Side-chain edits in a minibinder against a Streptomyces carrier domain-containing protein

The target, a carrier domain-containing protein from Streptomyces, is represented by this sequence: MQKNAGAEATTLPWLQTTVREVLQLAESEEVAARTLRELAATSLQTVGVQYRILRESAVQVEMSELIGDTTVAELAALIDGRRQSAA

The starting binder has 72 residues: SSLEEKYLKKLDEAEKEALEIPKKNKKEREEFTEFFKELRDLLKNSPESLYSPILQIAKMLVKDTKEAYAAQ

Co-folded model of the target and the binder:
């Protein structure tokens, strides 16, 4: 069985999919080691990712974390850490 | 609830402000309108502790969009 449904520690696969969907990238696009800036996210796309994170995880990430030098993989780790603290 | 109504009004104000920025870009205006519909739906289905974060998303869209247009 896949571990992802209901698992709290598997944010990265979900976040990669979310970033690809919001930024309208190919399903094969490598995003984990890149920042949203490097992926050319528009303002709406960036806040769209912020929205999806809040909706799906109840975790607020700051805009500065989304537009800075934080890669998608690093962002997933931040989310995981905050989900455990919010619980 | 009255707190829910207060925050929904704040979202309406943010949407009005956001739509003033891409006056010539019909696609972007439509995308903003659909996004604000989603924010209102999220707020209506969220505990009150999430109301401020939801409003902050709207405010950040307005701010960042203003900055992006000013840079052009």
């Amino acid at each position: 069985m896949q571990k992802n449904a209901g698992a709290e520690a598997t944010t990265l696969p979900w976040l990669q999919t979310t970033v690809r969907e919001v930024l309208q990238l190919a399903e094969s696009e490598e995003v984990a080691a890149r920042t949203l800036r490097e992926l050319a996210a528009t303002s709406l796309q960036t806040v769209g990712v912020q929205y999806r994170i809040l909706r799906e995880s109840a975790v607020q990430v700051e805009m500065s974390e989304l537009i800075g030098d934080t890669t998608v993989a690093e962002l997933a780790a931040l989310i995981d850490g905050r989900r455990q603290s919010a619980a | 609830s009255s707190l829910e109504e207060k925050y929904l009004k704040k979202l309406d104000e943010a949407e009005k402000e956001a739509l003033e920025i891409p006056k010539k870009n019909k696609k972007e205006r439509e995308e903003f309108t659909e996004f604000f519909k989603e924010l209102r739906d999220l707020l209506k289905n969220s505990p009150e502790s999430l109301y401020s974060p939801i409003l902050q998303i709207a405010k950040m869209l307005v701010k960042d969009t203003k900055e992006a247009y000013a840079a052009q």

The site is largely helical. Target residues S43, L44, V47, G48, Q50, Y51, L54 and R55 form its main face, with Q60 in a loop and M63 in a nearby helix. The binder meets it with E31, F32, F35, E38, L39 and L42 from helix 2, and P53, I57, M60, L61 and D64 from helix 3.

All structures and binding effects described here are computed, not measured. Each design makes one edit to the template, the best binder so far, and is compared with it.

The first design carries D64L in helix 3, where the aspartate hydrogen-bonds to target S43 and touches target M63. The edit is predicted to be highly favorable for binding, and it enters the template. The leucine contacts target S43, T46, M63 and I67, with a backbone hydrogen bond to S43. Binder M60 also gains contact with target V47, and binder K63 with target M63. This mostly nonpolar patch probably suits leucine better than a carboxylate, which is costly to remove from water.

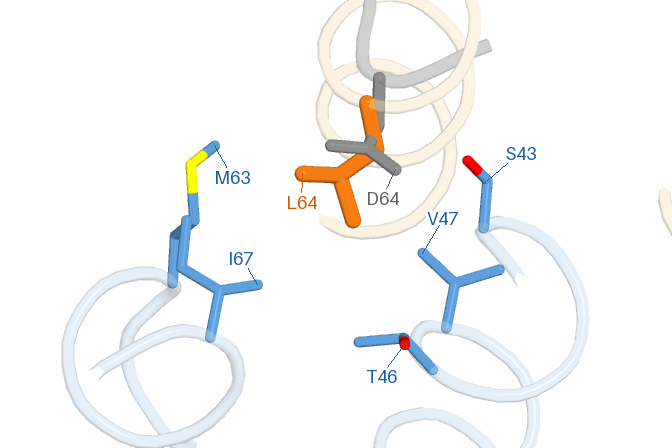
D64L is shown with target S43, T46, V47, M63 and I67, with the old side chain gray, the new one orange and target residues blue. In every panel, a dashed line is a polar contact in that particular model; the text follows the consensus of the predictions, so the two can differ.

I57Q changes a helix 3 isoleucine that lies against target Q50, Y51 and L54. Carrying it, the binder is expected to be far weaker than the template. No reliable bound arrangement emerges, so the reason is a guess: a polar amide may be poorly suited to lying between aromatic and aliphatic side chains.

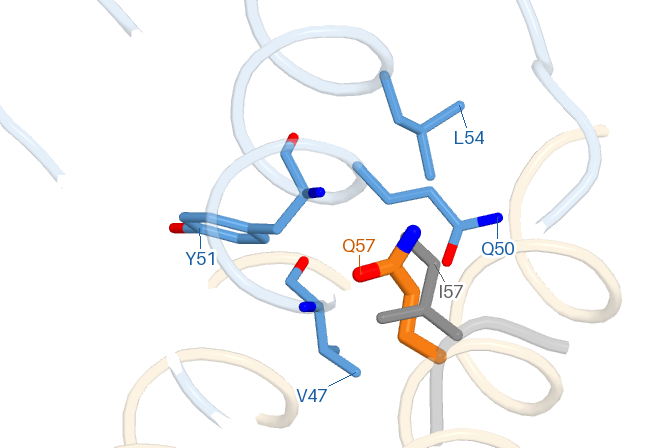
I57Q is shown with target V47, Q50, Y51 and L54.

One turn along, L61F replaces a leucine touching target S43, L44 and V47. The prediction is worse binding. The phenylalanine retains only target L44, while binder E31 and F35 lose that residue and binder K63 loses target M63. The larger, rigid ring seems to disturb the fit of its neighbors.

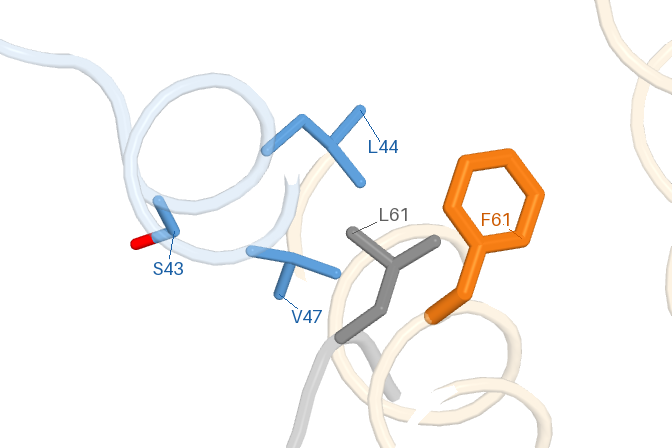
L61F is shown with target S43, L44 and V47.

In helix 2, F35Q replaces a ring that rests on target L44, V47 and Y51. The variant's computed affinity sinks far below the template's. Glutamine finds no lasting contact, binder E31 and F32 lose target L44, and binder L61 loses target S43, although binder L64 gains target V47. The ring probably supports the surrounding packing as well as supplying its own.

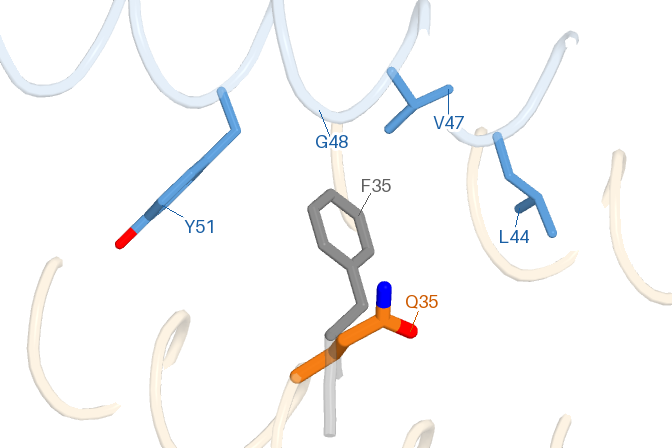
F35Q is shown with target L44, V47, G48 and Y51.

L39W alters a helix 2 leucine that touches target Y51. Introducing it lowers the predicted affinity sharply. The binder cannot be placed on the target with confidence, so contacts offer no explanation; the indole may simply be too large for the space.

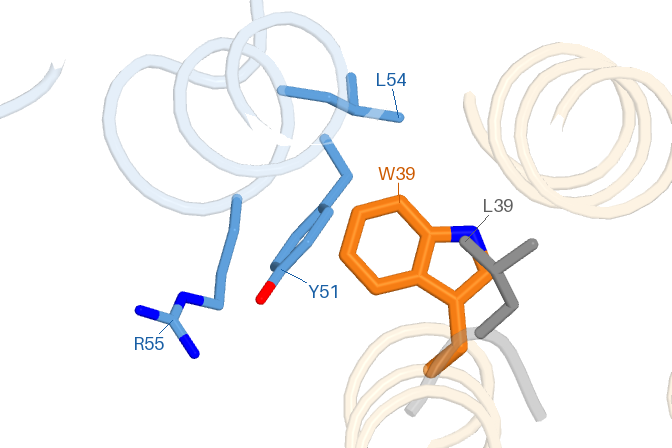
L39W is shown with target Y51, L54 and R55.

K63S shortens a helix 3 lysine that leans on target M63. The edit is predicted to improve binding, and it joins D64L in the template. Serine makes no persistent contact with the target, so the contacts do not explain the gain. Removing a positive charge from the edge of the interface is one possible cause.

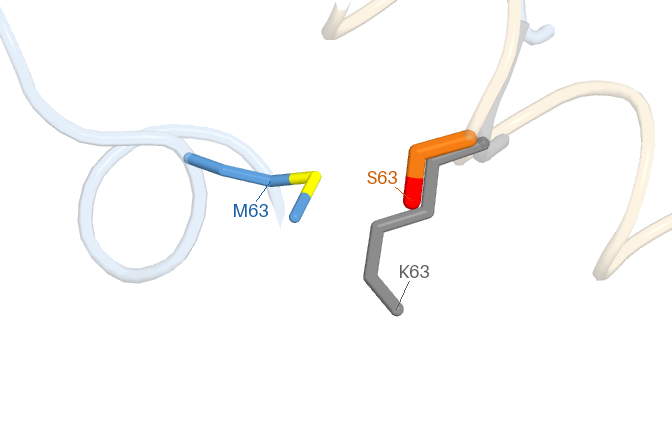
Binder edit K63S is shown beside target M63.

F35I puts a branched aliphatic side chain in place of the helix 2 ring, which in this template touches target L44, V47, G48 and Y51. The edit is modelled as highly unfavorable for binding. No dependable structure of the complex results, but the outcome suggests that being hydrophobic is not enough at this position.

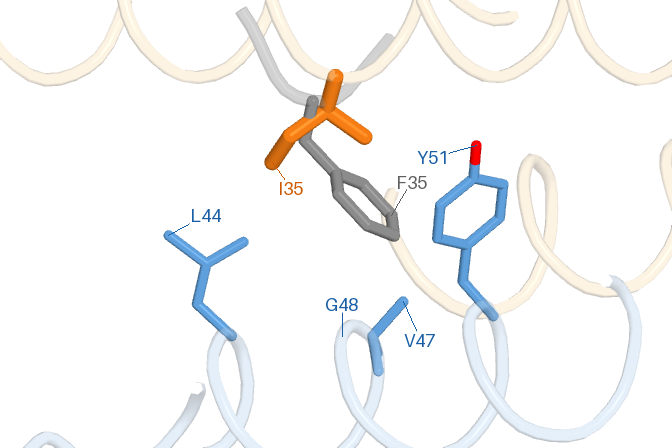
F35I is shown with target L44, V47, G48 and Y51.

F35G removes the side chain that covers those same target residues. With this edit, the binder is predicted to be much weaker than the template. Glycine holds no stable contact, binder E31 and L61 lose target L44, and binder L64 loses target M63. The edit probably leaves a gap, and glycine's flexibility may also loosen helix 2.

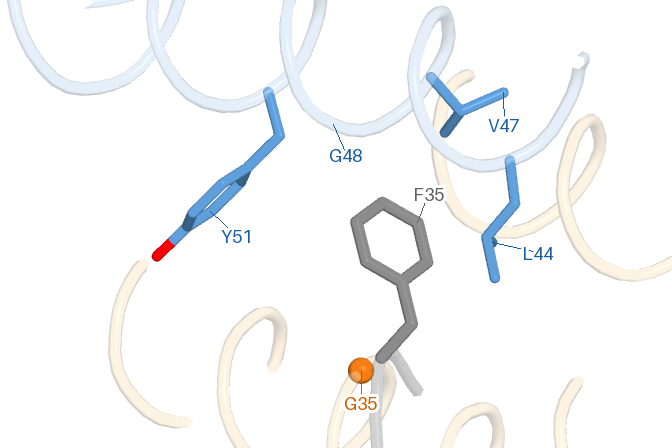
F35G is shown with target L44, V47, G48 and Y51.

I57K places a lysine where the helix 3 isoleucine meets target Q50, Y51 and L54. The computed verdict is far worse binding. How this variant would sit on the target is uncertain. Since neutral glutamine and charged lysine fare alike, the likely common cause is the loss of a compact nonpolar side chain.

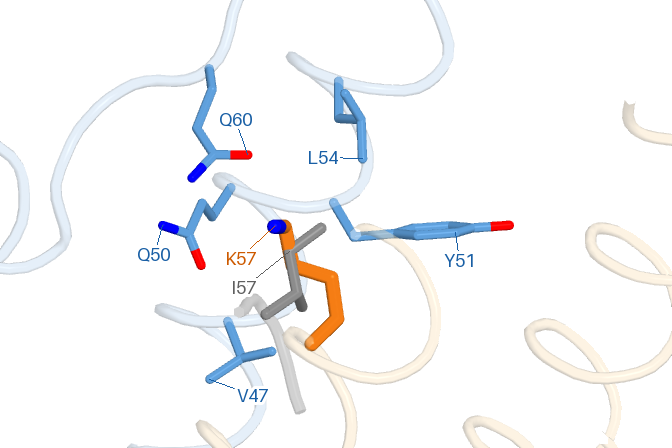
I57K is shown with target V47, Q50, Y51, L54 and Q60.

F35H exchanges the phenyl ring over target L44, V47, G48 and Y51 for an imidazole. The variant's expected affinity falls far below the template's. There is no trustworthy bound model to inspect, but histidine is smaller and more polar, and probably replaces little of the hydrophobic packing.

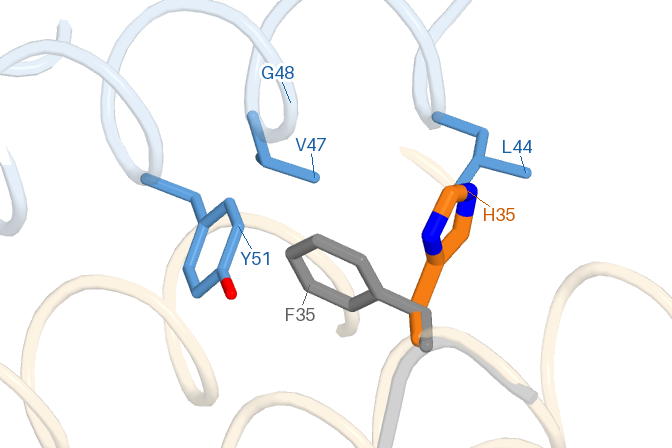
The F35H variant is laid onto the earlier design's pose, with target L44, V47, G48 and Y51 drawn.

M60N changes a helix 3 methionine that touches target M63. Introducing it raises the predicted affinity, and the template now holds D64L, K63S and M60N. Asparagine keeps the contact with target M63 and adds a hydrogen bond to target Q50, while binder P53 gains a backbone hydrogen bond to target Q60. The amide probably helps because it finds a polar partner without giving up its packing.

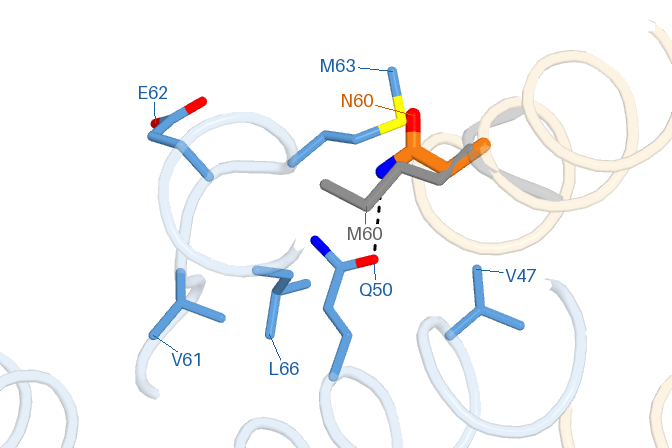
M60N is shown with target V47, Q50, V61, E62, M63 and L66.

S63W enlarges the helix 3 serine, which only grazes target M63. The edit is predicted to make no real difference to binding, so the serine stays. Tryptophan does lie against target M63, as lysine once did. Contact from this position apparently adds little, although there seems to be room for bulk.

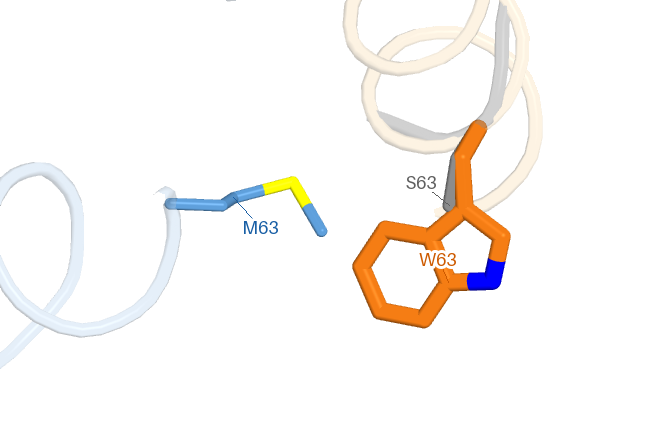
Binder edit S63W is shown beside target M63.

F32W enlarges a helix 2 ring that rests on target L44. The edit is computed to be unfavorable for binding. Tryptophan still reaches target L44, but binder E31 no longer does. The hydrogen bond from binder E38 to target Y51 disappears, as does the backbone hydrogen bond between binder L64 and target S43. The extra bulk may shift the binder on the site.

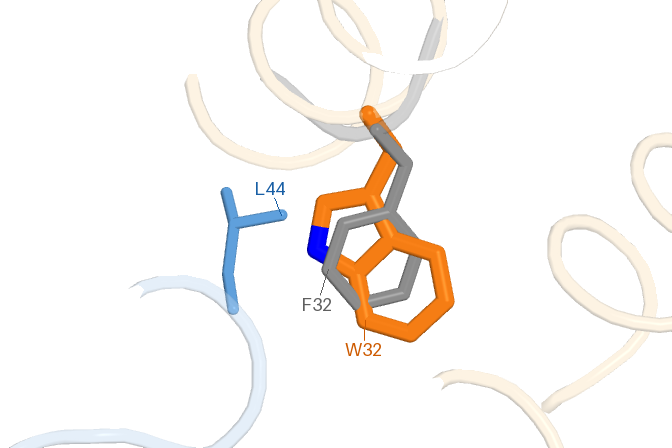
F32W is shown beside target L44.

F35I is now made in the template containing N60, where the phenylalanine still touches target L44, V47, G48 and Y51. Carrying it, the binder is expected to be far weaker than the template. Isoleucine makes no consistent contact. Binder E38 and P53 lose their hydrogen bonds to target Y51 and Q60, and binder L61 loses target S43. A short, branched side chain probably cannot span the surface that the flat ring covers.

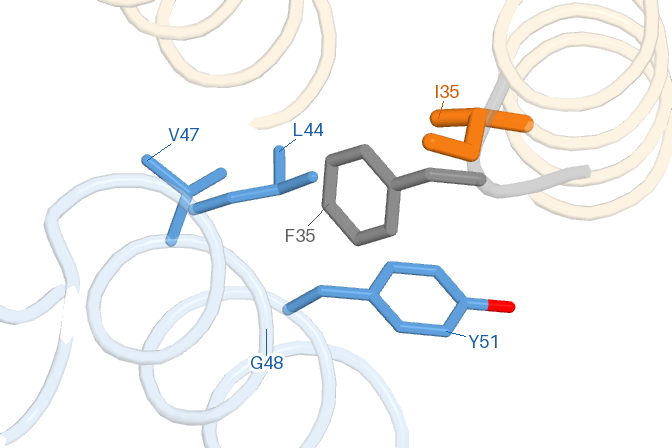
F35I is shown with target L44, V47, G48 and Y51.

F35Y adds a hydroxyl to the ring lying across those target residues. The prediction is much worse binding. Tyrosine touches target L44 and V47 and hydrogen-bonds to the V47 backbone, but it loses target G48 and Y51, and binder P53 loses its backbone hydrogen bond to target Q60. Accommodating the hydroxyl seems to displace the ring, at a cost the new bond does not repay.

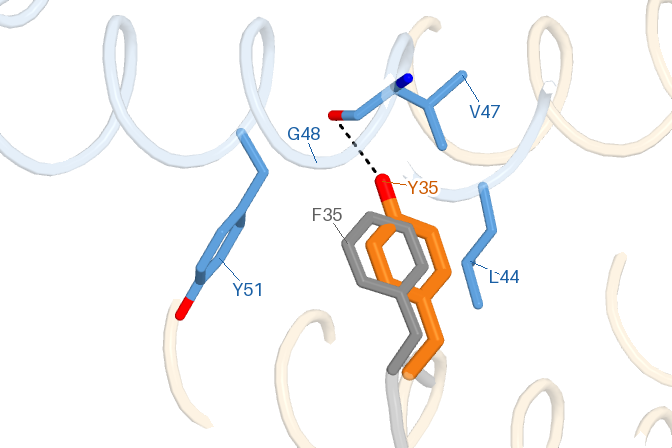
F35Y is shown with target L44, V47, G48 and Y51.

F35W substitutes an indole for the phenyl ring on target L44, V47, G48 and Y51. The variant's modelled affinity drops far below the template's. Tryptophan keeps only target G48 and Y51. Binder L50 gains target A58, but binder F32 loses target L44, binder L61 loses target S43, and binder P53 loses its backbone hydrogen bond to target Q60. The larger ring probably forces the binder to sit differently.

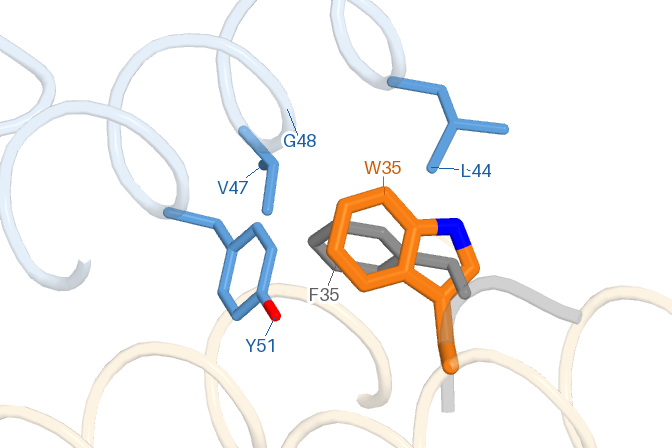
F35W is shown with target L44, V47, G48 and Y51.

The best design overall carries D64L, K63S and M60N. It is predicted to bind far better than the start, and its interface is modelled with confidence. Its sequence is: SSLEEKYLKKLDEAEKEALEIPKKNKKEREEFTEFFKELRDLLKNSPESLYSPILQIAKNLVSLTKEAYAAQ

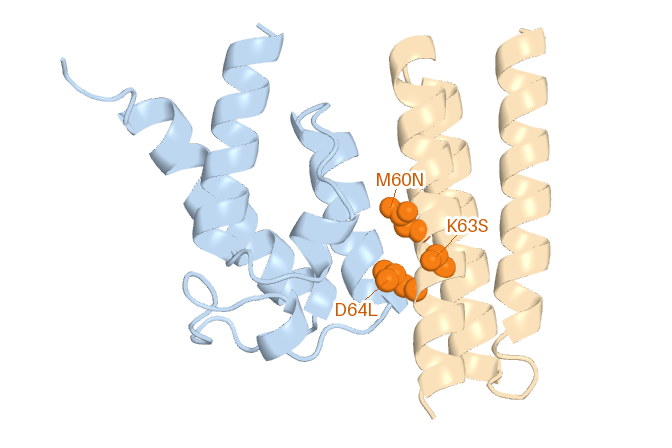
The whole final complex is shown with the target pale blue, the binder pale orange and the side chains that differ from the start as orange spheres.

The predictions favor a closely fitted hydrophobic core on the binder. F35 covers target L44, V47, G48 and Y51, and every replacement tried, whether smaller, larger or more polar, is predicted to bind far worse. Binder position 57 favors isoleucine over polar or charged residues against target Y51 and L54. Position 64 favors leucine over aspartate, extending the core to target T46 and I67.

Around that core, the predictions favor polar groups that find partners without disturbing the packing, such as binder N60 with target Q50. Binder E38 also hydrogen-bonds to target Y51, though its contribution is untested. At binder position 63, serine is preferred to lysine and tryptophan adds nothing further. The edits to avoid are those that put polar groups into the core, change the ring at F35, or introduce larger aromatic side chains at binder F32, L39 and L61.